# Side-chain substitutions in a nanobody against an HMA domain

The target was an HMA domain-containing protein from Bacillota.

Target sequence: MADLVATSLKVYGMRDAAAAQRAYDALRQIDGVQQISMNVTLRRINVTHTPRRGITQELVAALRSLGFYAQQKG

Starting nanobody, numbered sequentially along the chain: QVQLQESGGGLVQAGGSLRLSCAASGITLSNANNAWYRQTPGKQRERIAIIESSGSIDYVDSVKGRFTISRDDAKNTMYLQMNSLIPEDTAVYYCNLGWVDGDWITYFWGRGTQVTVSS

Predicted structure:
């Protein structure tokens, strides 16, 4: 049984609820994403997902394509 | 830990009916926004029905009058009754919850259940 993995992201440029909504809409499209937690004040997004190869790079790329600067924090 | 279990999908003839269920554990559905989404190949997931935590219910036009979202709080289970099905309703159907805890907003997704409507 495959366990779910958590990826924590610091998302610079996610300054308000509208920006968070855009980020959420992009991330929820990625196959394997099961849970998305967001905190605009901390500019953090935590994603719980399957351990599919390349998924972390997909998460970061999706945010960067929206104009955010995203860094994996854990 | 929150877990969502969808069921009730399958193959059905046009004009038929199906009822989808989403049983939740680790979260109380009445405290969250409860929604059904669907996805066809090559398209983004679309929200088709929602019960907001306020109790407000809404549908997209393409399903109004044919689909009914409901919730059984005693069973902590959300339902989607789908009537008068057409081949265009063929999709993977997902349950989705939206939850707020302080400054954190969290969305949970089920793994999906396939609905196939044959002509």
């Amino acid at each position: 049984m495959a366990d779910l993995v958590a990826t924590s992201l610091k998302v610079y440029g996610m300054r308000d609820a509208a920006a968070a909504q855009r980020a959420y809409d992009a991330l929820r499209q990625i196959d394997g994403v099961q849970q998305i937690s967001m905190n605009v004040t901390l500019r953090r997004i935590n994603v719980t997902h399957t351990p599919r190869r390349g998924i972390t790079q997909e998460l970061v790329a999706a945010l960067r394509s929206l104009g955010f600067y995203a860094q994996q924090k854990g | 830990q929150v877990q969502l279990q969808e069921s009730g999908g399958g193959l059905v003839q046009a004009g038929g009916s199906l009822r989808l269920s989403c049983a939740a554990s680790g979260i109380t559905l009445s405290n969250a926004n409860n929604a059904w989404y669907r996805q066809t190949p090559g398209k983004q997931r679309e929200r088709i029905a929602i019960i907001e935590s306020s109790g407000s219910i809404d549908y997209v036009d393409s399903v109004k009058g044919r689909f009914t979202i409901s919730r059984d709080d005693a069973k902590n289970t959300m339902y989607l009754q789908m009537n008068s099905l057409i081949p265009e309703d063929t999709a993977v159907y997902y349950c989705n919850l939206g939850w707020v805890d302080g400054d954190w907003i969290t969305y949970f997704w089920g793994r999906g259940t396939q609905v196939t409507v044959s002509s």

Binding was never measured, and every structure and outcome described here was predicted computationally.

## Round 1

Three substitutions were made in the binder's CDR3 loop: asparagine 96 to methionine, isoleucine 105 to phenylalanine and threonine 106 to tyrosine. Asn96 had grazed the target's helical Tyr24. Along a target strand, Ile105 had formed a backbone hydrogen bond with Met38, while Thr106 had packed against Gln35 and Ser37 and hydrogen-bonded to the latter.

The variant's predicted affinity was lower than that of the starting design, which remained the parent sequence. Phe105 added packing on Met38, but Tyr106 kept only its packing on Ser37, and the binder's Trp104 lost the target's Arg44. A bulky ring may have fitted poorly where threonine's small polar side chain had sat.

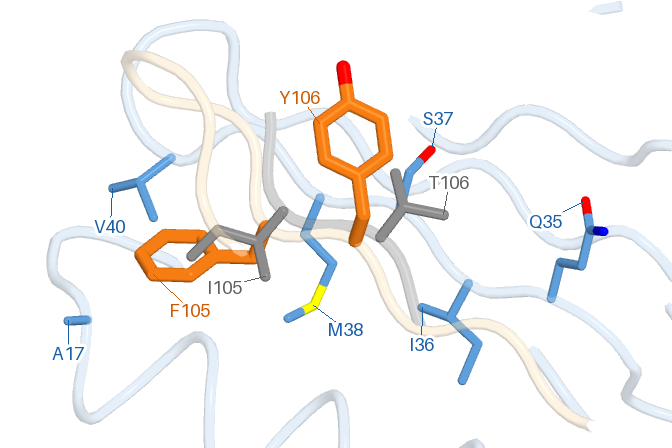
Isoleucine 105 to phenylalanine and threonine 106 to tyrosine near target Gln35, Ser37 and Met38, with old side chains gray, new ones orange and target residues blue. The close-ups each come from a single predicted structure, whose polar contacts are dashed; the text counts only contacts that most of the models share.

## Round 2

The substitutions were tyrosine 107 to phenylalanine and phenylalanine 108 to tyrosine. Tyr107 had packed against the target's Tyr24 and Met38 and made a backbone hydrogen bond with Ile36; Phe108 had rested on Gln35.

The pair was predicted to reduce affinity sharply relative to the parent sequence. No reliable binding orientation emerged, so the effect of removing one hydroxyl could not be separated from that of adding another.

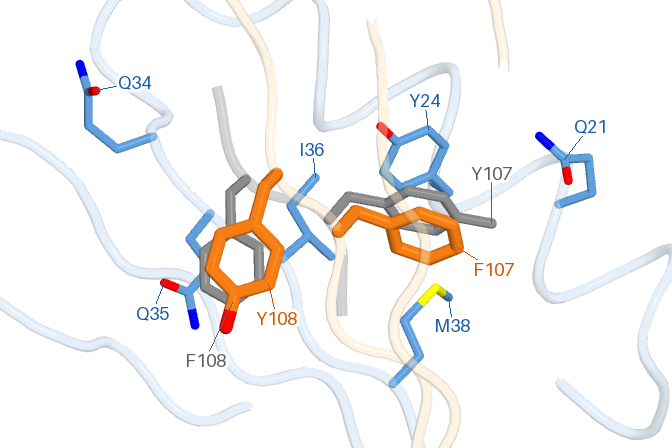
Tyrosine 107 to phenylalanine and phenylalanine 108 to tyrosine near target Tyr24, Gln35 and Ile36.

## Round 3

This round changed aspartate 103 to leucine, isoleucine 105 to phenylalanine and tyrosine 107 to glycine. Asp103 had brushed the target's Met38, Asn39 and Thr41, while the other two had bonded to the strand's backbone.

In terms of predicted binding, this was a large step backward from the parent sequence. The complex could not be placed with confidence. Glycine removed the ring that had lain against Tyr24 and may also have loosened the loop.

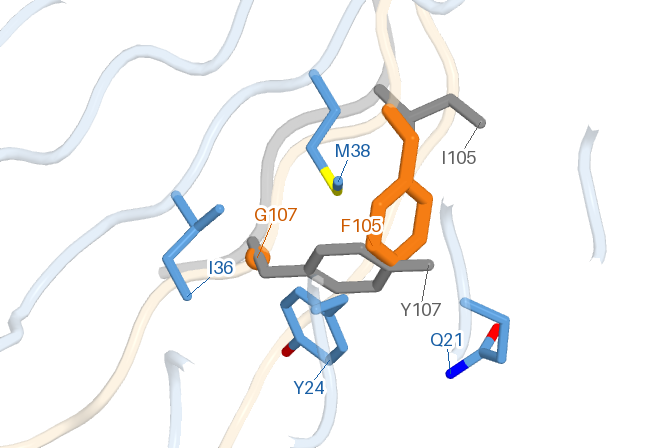
Tyrosine 107 to glycine and isoleucine 105 to phenylalanine near target Tyr24, Ile36 and Met38.

## Round 4

Next came aspartate 103 to proline and isoleucine 105 to leucine. The old residues had, respectively, skimmed the target around Asn39 and bonded to its Met38 backbone.

With these in the binder, modelled affinity fell. Leu105 kept the backbone bond, but Pro103 no longer reached Thr41, and the binder's Tyr107 slipped off Met38. Proline's rigid ring may have bent the loop unfavorably.

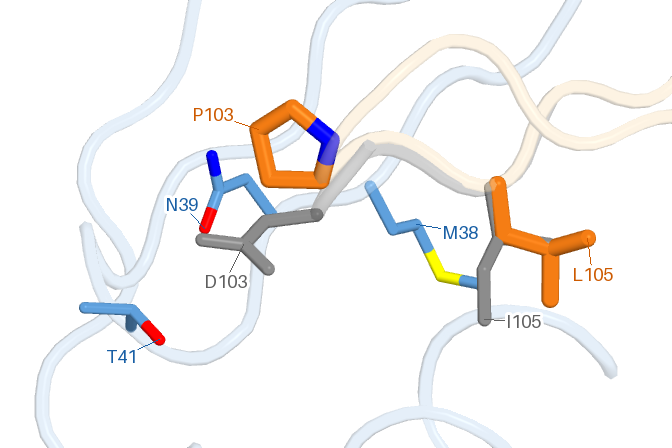
Isoleucine 105 to leucine and aspartate 103 to proline near target Met38, Asn39 and Thr41.

## Round 5

The substitutions were tryptophan 104 to tyrosine and isoleucine 105 to glutamine. Trp104 had spread across the target's Ser37, Met38, Asn39, Arg44 and Asn46, next to Ile105's backbone bond.

For this pair, predicted binding went down. Gln105 kept that bond and added packing on Met38, but Tyr104 covered only Ser37 and Asn39. A single ring probably could not replace tryptophan's broad face.

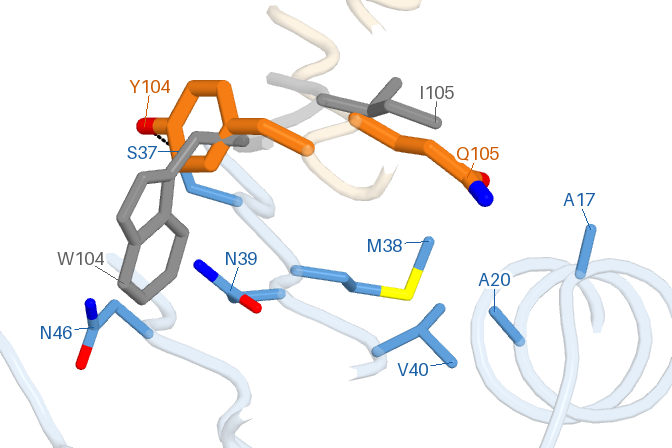
Tryptophan 104 to tyrosine and isoleucine 105 to glutamine near target Ser37, Met38, Asn39 and Asn46.

## Round 6

This round combined asparagine 96 to threonine, aspartate 103 to isoleucine and tyrosine 107 to phenylalanine. Asn96 and Asp103 had touched the target only lightly, whereas Tyr107 had packed on its Tyr24 and Met38.

Upon these substitutions, the complex was predicted to form far less readily. No dependable arrangement was found. Phe107 was shared with round 2, hinting that tyrosine's hydroxyl mattered, although neither round tested it alone.

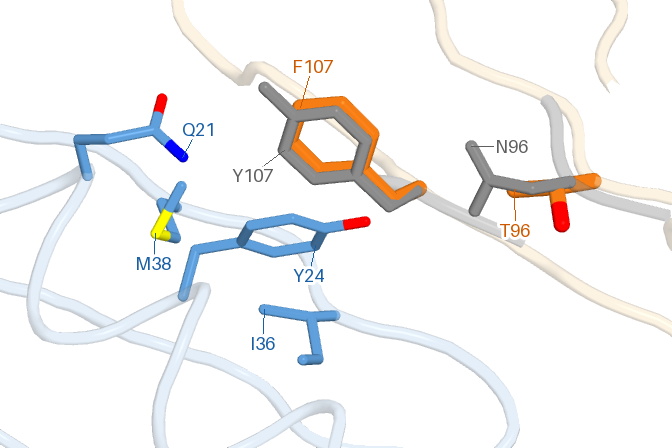
Tyrosine 107 to phenylalanine and asparagine 96 to threonine near target Tyr24, Ile36 and Met38.

## Round 7

The binder received aspartate 103 to serine and tryptophan 104 to leucine. Asp103 had lain loosely by the target's Thr41, and Trp104 had covered the patch around Asn39.

The variant's computed affinity appeared much lower than the parent sequence's. Its position on the target was uncertain, plausibly because leucine lacked a wide, flat surface.

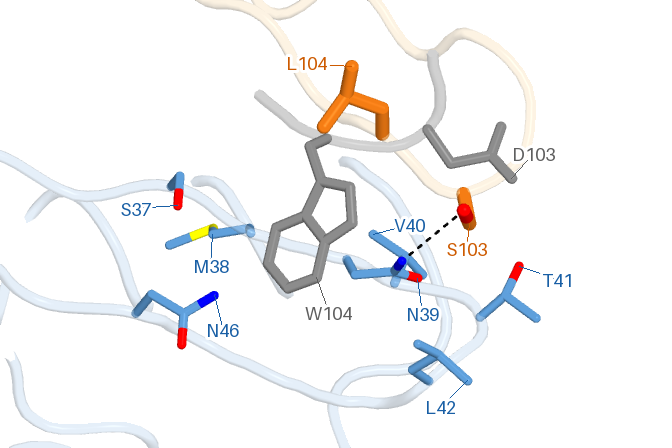
Tryptophan 104 to leucine and aspartate 103 to serine near target Ser37, Asn39, Thr41 and Asn46.

## Round 8

The substitutions were glycine 98 to serine and tryptophan 104 to asparagine. Gly98 had made no consistent target contact, while Trp104 had reached from Ser37 to Arg44 and Asn46.

They were predicted to reduce affinity relative to the parent sequence. Ser98 also made no lasting contact, Asn104 merely grazed the strand, and the binder's Tyr107 lost the target's Met38. Reduced coverage at 104 was the likeliest cause.

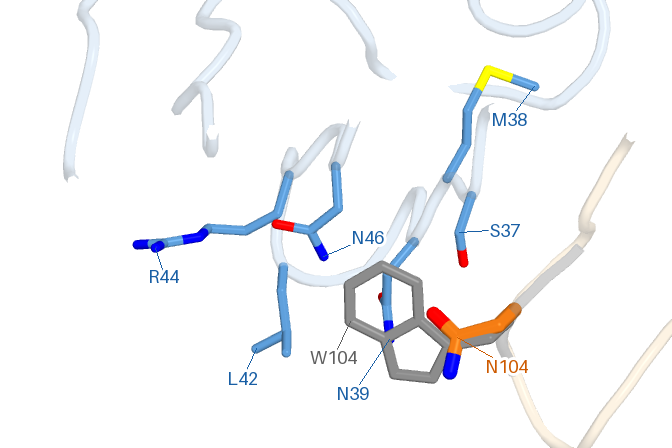
Tryptophan 104 to asparagine near target Ser37, Met38, Asn39, Arg44 and Asn46.

## Round 9

This round changed asparagine 96 to isoleucine and phenylalanine 108 to isoleucine. The old residues had brushed the target's Tyr24 and packed on its Gln35, respectively.

In terms of predicted binding, this was an improvement, and it became the parent sequence. Ile96 had no stable target contact, and Ile108 still packed on Gln35. The binder's framework residue Trp109 gained packing on the target's Val33 and Ile36 and a hydrogen bond to the Val33 backbone. The benefit may therefore have been indirect, with one or both substitutions letting this neighbor settle closer.

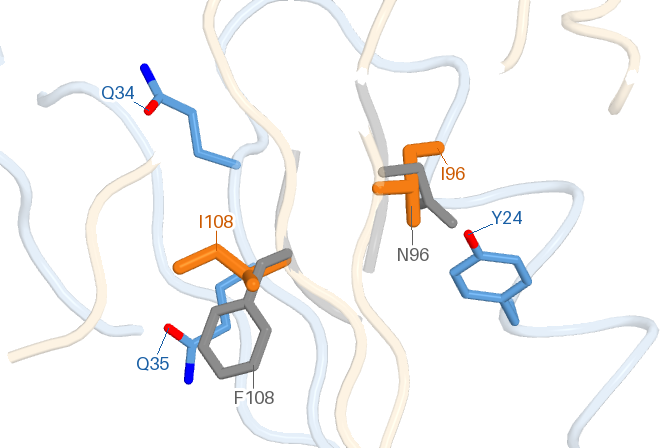
Phenylalanine 108 to isoleucine and asparagine 96 to isoleucine near target Tyr24, Gln34 and Gln35.

## Round 10

The substitutions were aspartate 103 to tyrosine, tryptophan 104 to threonine and threonine 106 to aspartate. Asp103 had skimmed the target from Met38 to Thr41, Trp104 had covered the adjacent patch, and Thr106 had hydrogen-bonded to Ser37.

With these in the binder, modelled affinity fell steeply. No trustworthy complex emerged. Shrinking position 104 while putting a charge against the strand probably cost too much packing.

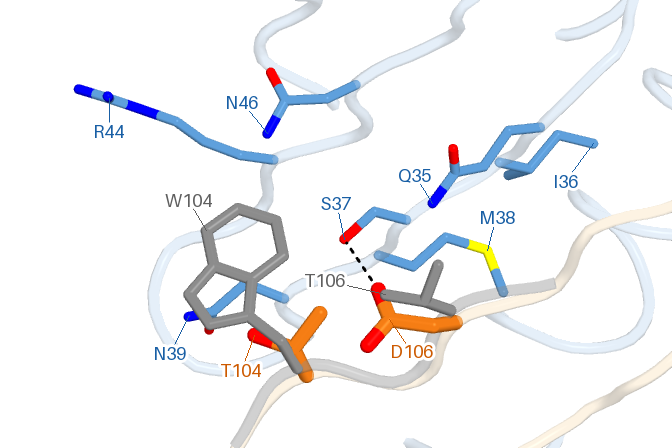
Tryptophan 104 to threonine and threonine 106 to aspartate near target Gln35, Ser37, Asn39 and Arg44.

## Round 11

Next came tryptophan 104 to glutamine, threonine 106 to glycine and tyrosine 107 to phenylalanine. Trp104 and Thr106 had packed along the target strand; in this parent sequence, Tyr107 had packed on Tyr24 alone while bonding to the Ile36 backbone.

For this trio, predicted binding went far down. The binder had no well-defined placement, perhaps because so much of its contact surface was stripped away together.

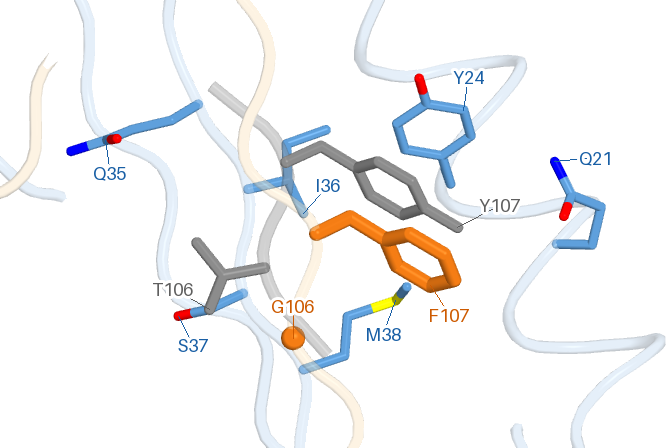
Tyrosine 107 to phenylalanine and threonine 106 to glycine near target Tyr24, Gln35, Ile36 and Ser37.

## Round 12

This round changed isoleucine 96 to asparagine, isoleucine 105 to glycine and isoleucine 108 to phenylalanine. Ile96 had stayed clear of the target, Ile105 had bonded to its Met38 backbone, and Ile108 had packed on Gln35.

Upon these substitutions, the complex was predicted to form much less readily, and its geometry was uncertain. The variant differed from the starting design only by Gly105, which implicated that residue. Glycine can make the same backbone bond, but its flexibility probably made the extended strand shape harder to hold.

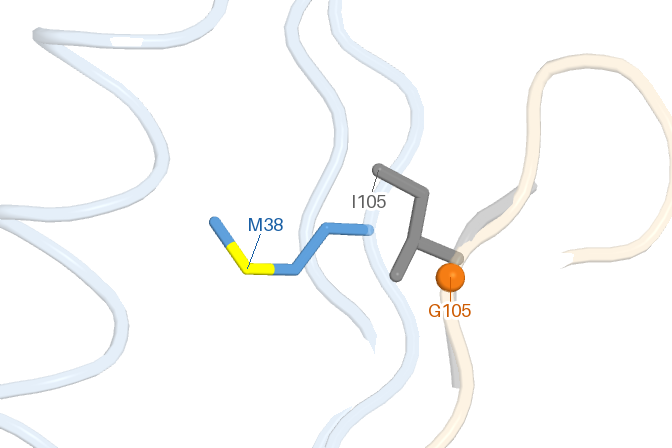
Isoleucine 105 to glycine near target Met38.

## Round 13

The substitutions were tryptophan 104 to tyrosine, isoleucine 105 to leucine and tyrosine 107 to serine. Trp104 had covered the target patch extending to Asn46, Ile105 and Tyr107 had made backbone bonds, and Tyr107 had packed on Tyr24.

Predicted affinity appeared far below that of the parent sequence. The backbone bonds survived, and new hydrogen bonds joined Ser107 to the target's Tyr24 and the binder's Asp103 backbone to Asn39, but Tyr104 missed Asn46. The added bonds apparently did not repay the loss of aromatic surface.

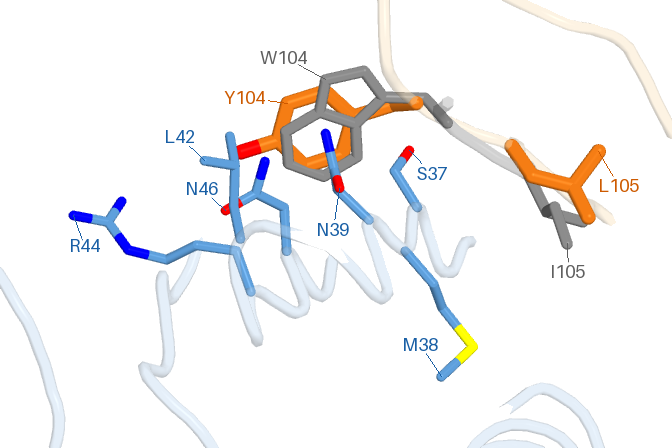
Tryptophan 104 to tyrosine and isoleucine 105 to leucine near target Ser37, Met38, Arg44 and Asn46.

## Round 14

The binder received aspartate 103 to histidine, isoleucine 105 to methionine and isoleucine 108 to histidine. The old residues had, in order, grazed the target around Thr41, bonded to its Met38 backbone and packed on Gln35.

The combination was predicted to enhance affinity and became the parent sequence. His103 remained loosely engaged, and Met105 kept the backbone bond. His108 both packed on Gln35 and hydrogen-bonded to it. A polar ring suits a glutamine amide, making this a plausible, though unisolated, source of the gain.

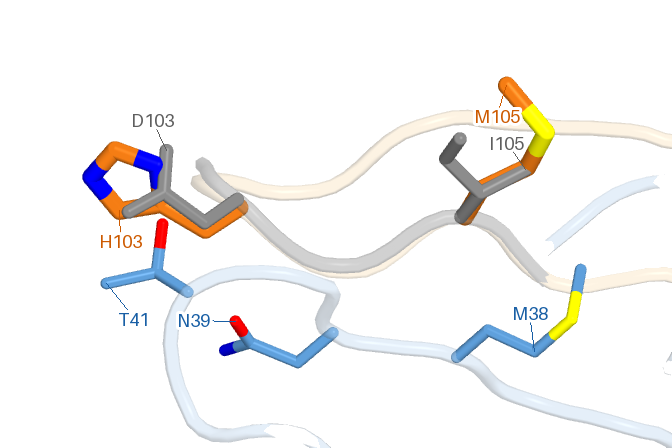
Isoleucine 105 to methionine and aspartate 103 to histidine near target Met38, Asn39 and Thr41.

## Round 15

This round changed isoleucine 96 to asparagine, histidine 103 to glutamate and methionine 105 to leucine. Ile96 had lacked a regular target contact, His103 had brushed Met38, Asn39 and Thr41, and Met105 had bonded to the Met38 backbone.

In terms of predicted binding, this was an improvement over the parent sequence and replaced it. Glu103 hydrogen-bonded to the target's Thr41, probably because it reached farther than the original aspartate. Leu105 kept the backbone bond, Asn96 grazed Tyr24, and the binder's His108 gained packing on Gln34. Trp109 lost the contacts it had gained in round 9, so these were apparently dispensable.

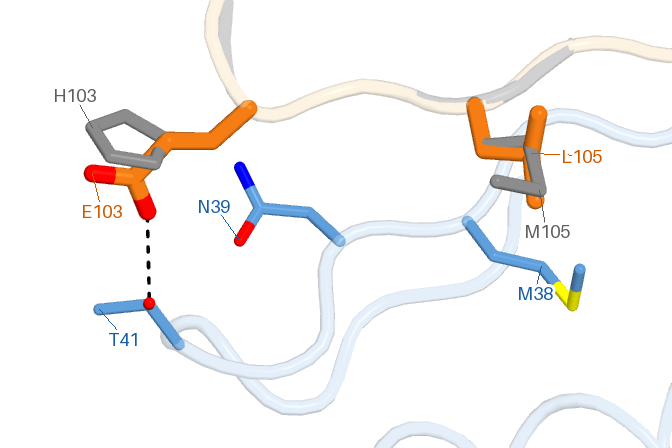
Methionine 105 to leucine and histidine 103 to glutamate near target Met38, Asn39 and Thr41.

## Round 16

The substitutions were asparagine 96 to leucine, leucine 105 to histidine and tyrosine 107 to serine. Asn96 had grazed the target's Tyr24, Tyr107 had packed on it, and Leu105 and Tyr107 had made backbone bonds to the strand.

With these in the binder, modelled affinity fell sharply. The same contacts persisted and so did not explain the drop, though serine offered Tyr24 much less surface.

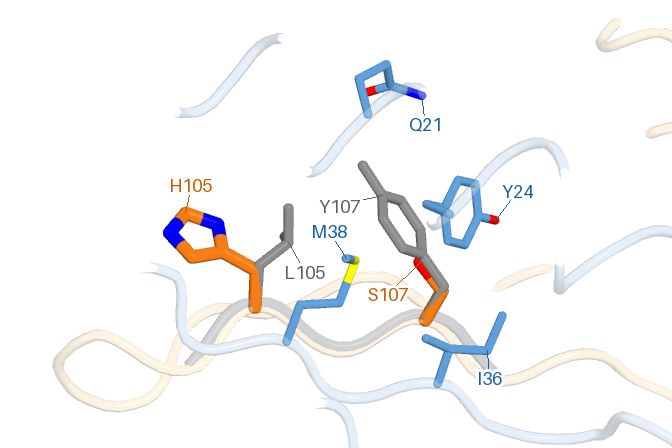
Tyrosine 107 to serine and leucine 105 to histidine near target Tyr24, Ile36 and Met38.

## Round 17

Next came asparagine 96 to proline, leucine 105 to phenylalanine and histidine 108 to phenylalanine. Asn96 had brushed the target's Tyr24, Leu105 had bonded to the Met38 backbone, and His108 had packed on Gln34 and Gln35 and hydrogen-bonded to the latter.

For this set, predicted binding dropped a long way. Phe105 kept its backbone bond, but Phe108 retained only packing on Gln35, its ring lacking polar atoms. Pro96 lost touch with Tyr24 and may also have distorted the loop's base.

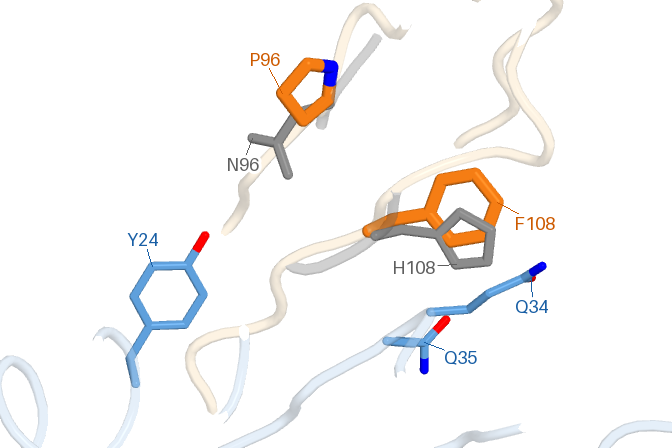
Histidine 108 to phenylalanine and asparagine 96 to proline near target Tyr24, Gln34 and Gln35.

## Round 18

The substitutions were tryptophan 104 to phenylalanine and tyrosine 107 to tryptophan. Trp104 had spanned the target from Ser37 to Asn46, and Tyr107 had packed on Tyr24 and bonded to the Ile36 backbone.

Upon this exchange, the complex was predicted to form far less readily than with the parent sequence. Trp107 added packing on Ile36 and Met38, but Phe104 missed Asn46 and the binder's Glu103 lost its bond to Thr41. Redistributing the bulk may have shifted the loop.

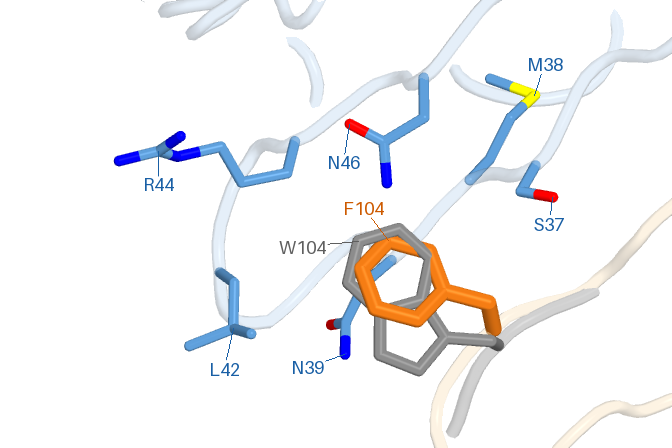
Tryptophan 104 to phenylalanine near target Ser37, Met38, Asn39, Arg44 and Asn46.

## The best design

The round 15 variant was best overall, with a confidently modelled interface and far better predicted binding than the starting design. Its net substitutions were aspartate 103 to glutamate, isoleucine 105 to leucine and phenylalanine 108 to histidine.

Final sequence: QVQLQESGGGLVQAGGSLRLSCAASGITLSNANNAWYRQTPGKQRERIAIIESSGSIDYVDSVKGRFTISRDDAKNTMYLQMNSLIPEDTAVYYCNLGWVDGEWLTYHWGRGTQVTVSS

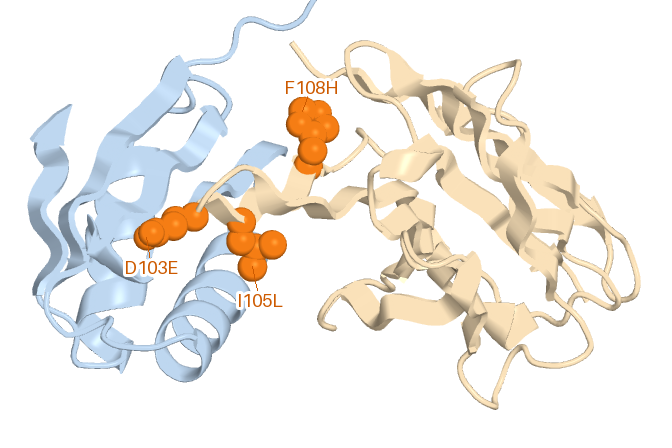
The whole final complex, with the target pale blue, the binder pale orange and side chains that differ from the start as orange spheres.

## What the target wanted from a binder

The predictions favored an extended binder segment paired with the target's strand, with backbone hydrogen bonds from Leu105 to Met38, Tyr107 to Ile36 and Trp109 to Gln34. The binder's framework added packing on the target helix, Trp109 against Arg28 and Gln44 against Gln29.

The preferred binder side chains were a broad tryptophan at 104 over the patch from Ser37 to Asn46, a small polar threonine at 106 against Ser37, and tyrosine at 107 against Tyr24. On either side, polar groups able to hydrogen-bond were favored: glutamate at 103 for the target's Thr41 and histidine at 108 for its Gln35. Position 105 accepted isoleucine, methionine or leucine, and 96 accepted asparagine or isoleucine.

The predictions argued against replacing Trp104, Thr106 or Tyr107, against glycine or phenylalanine at 105, and against proline at 96 or 103. Because substitutions came in groups, most of these preferences remained inferences about individual positions.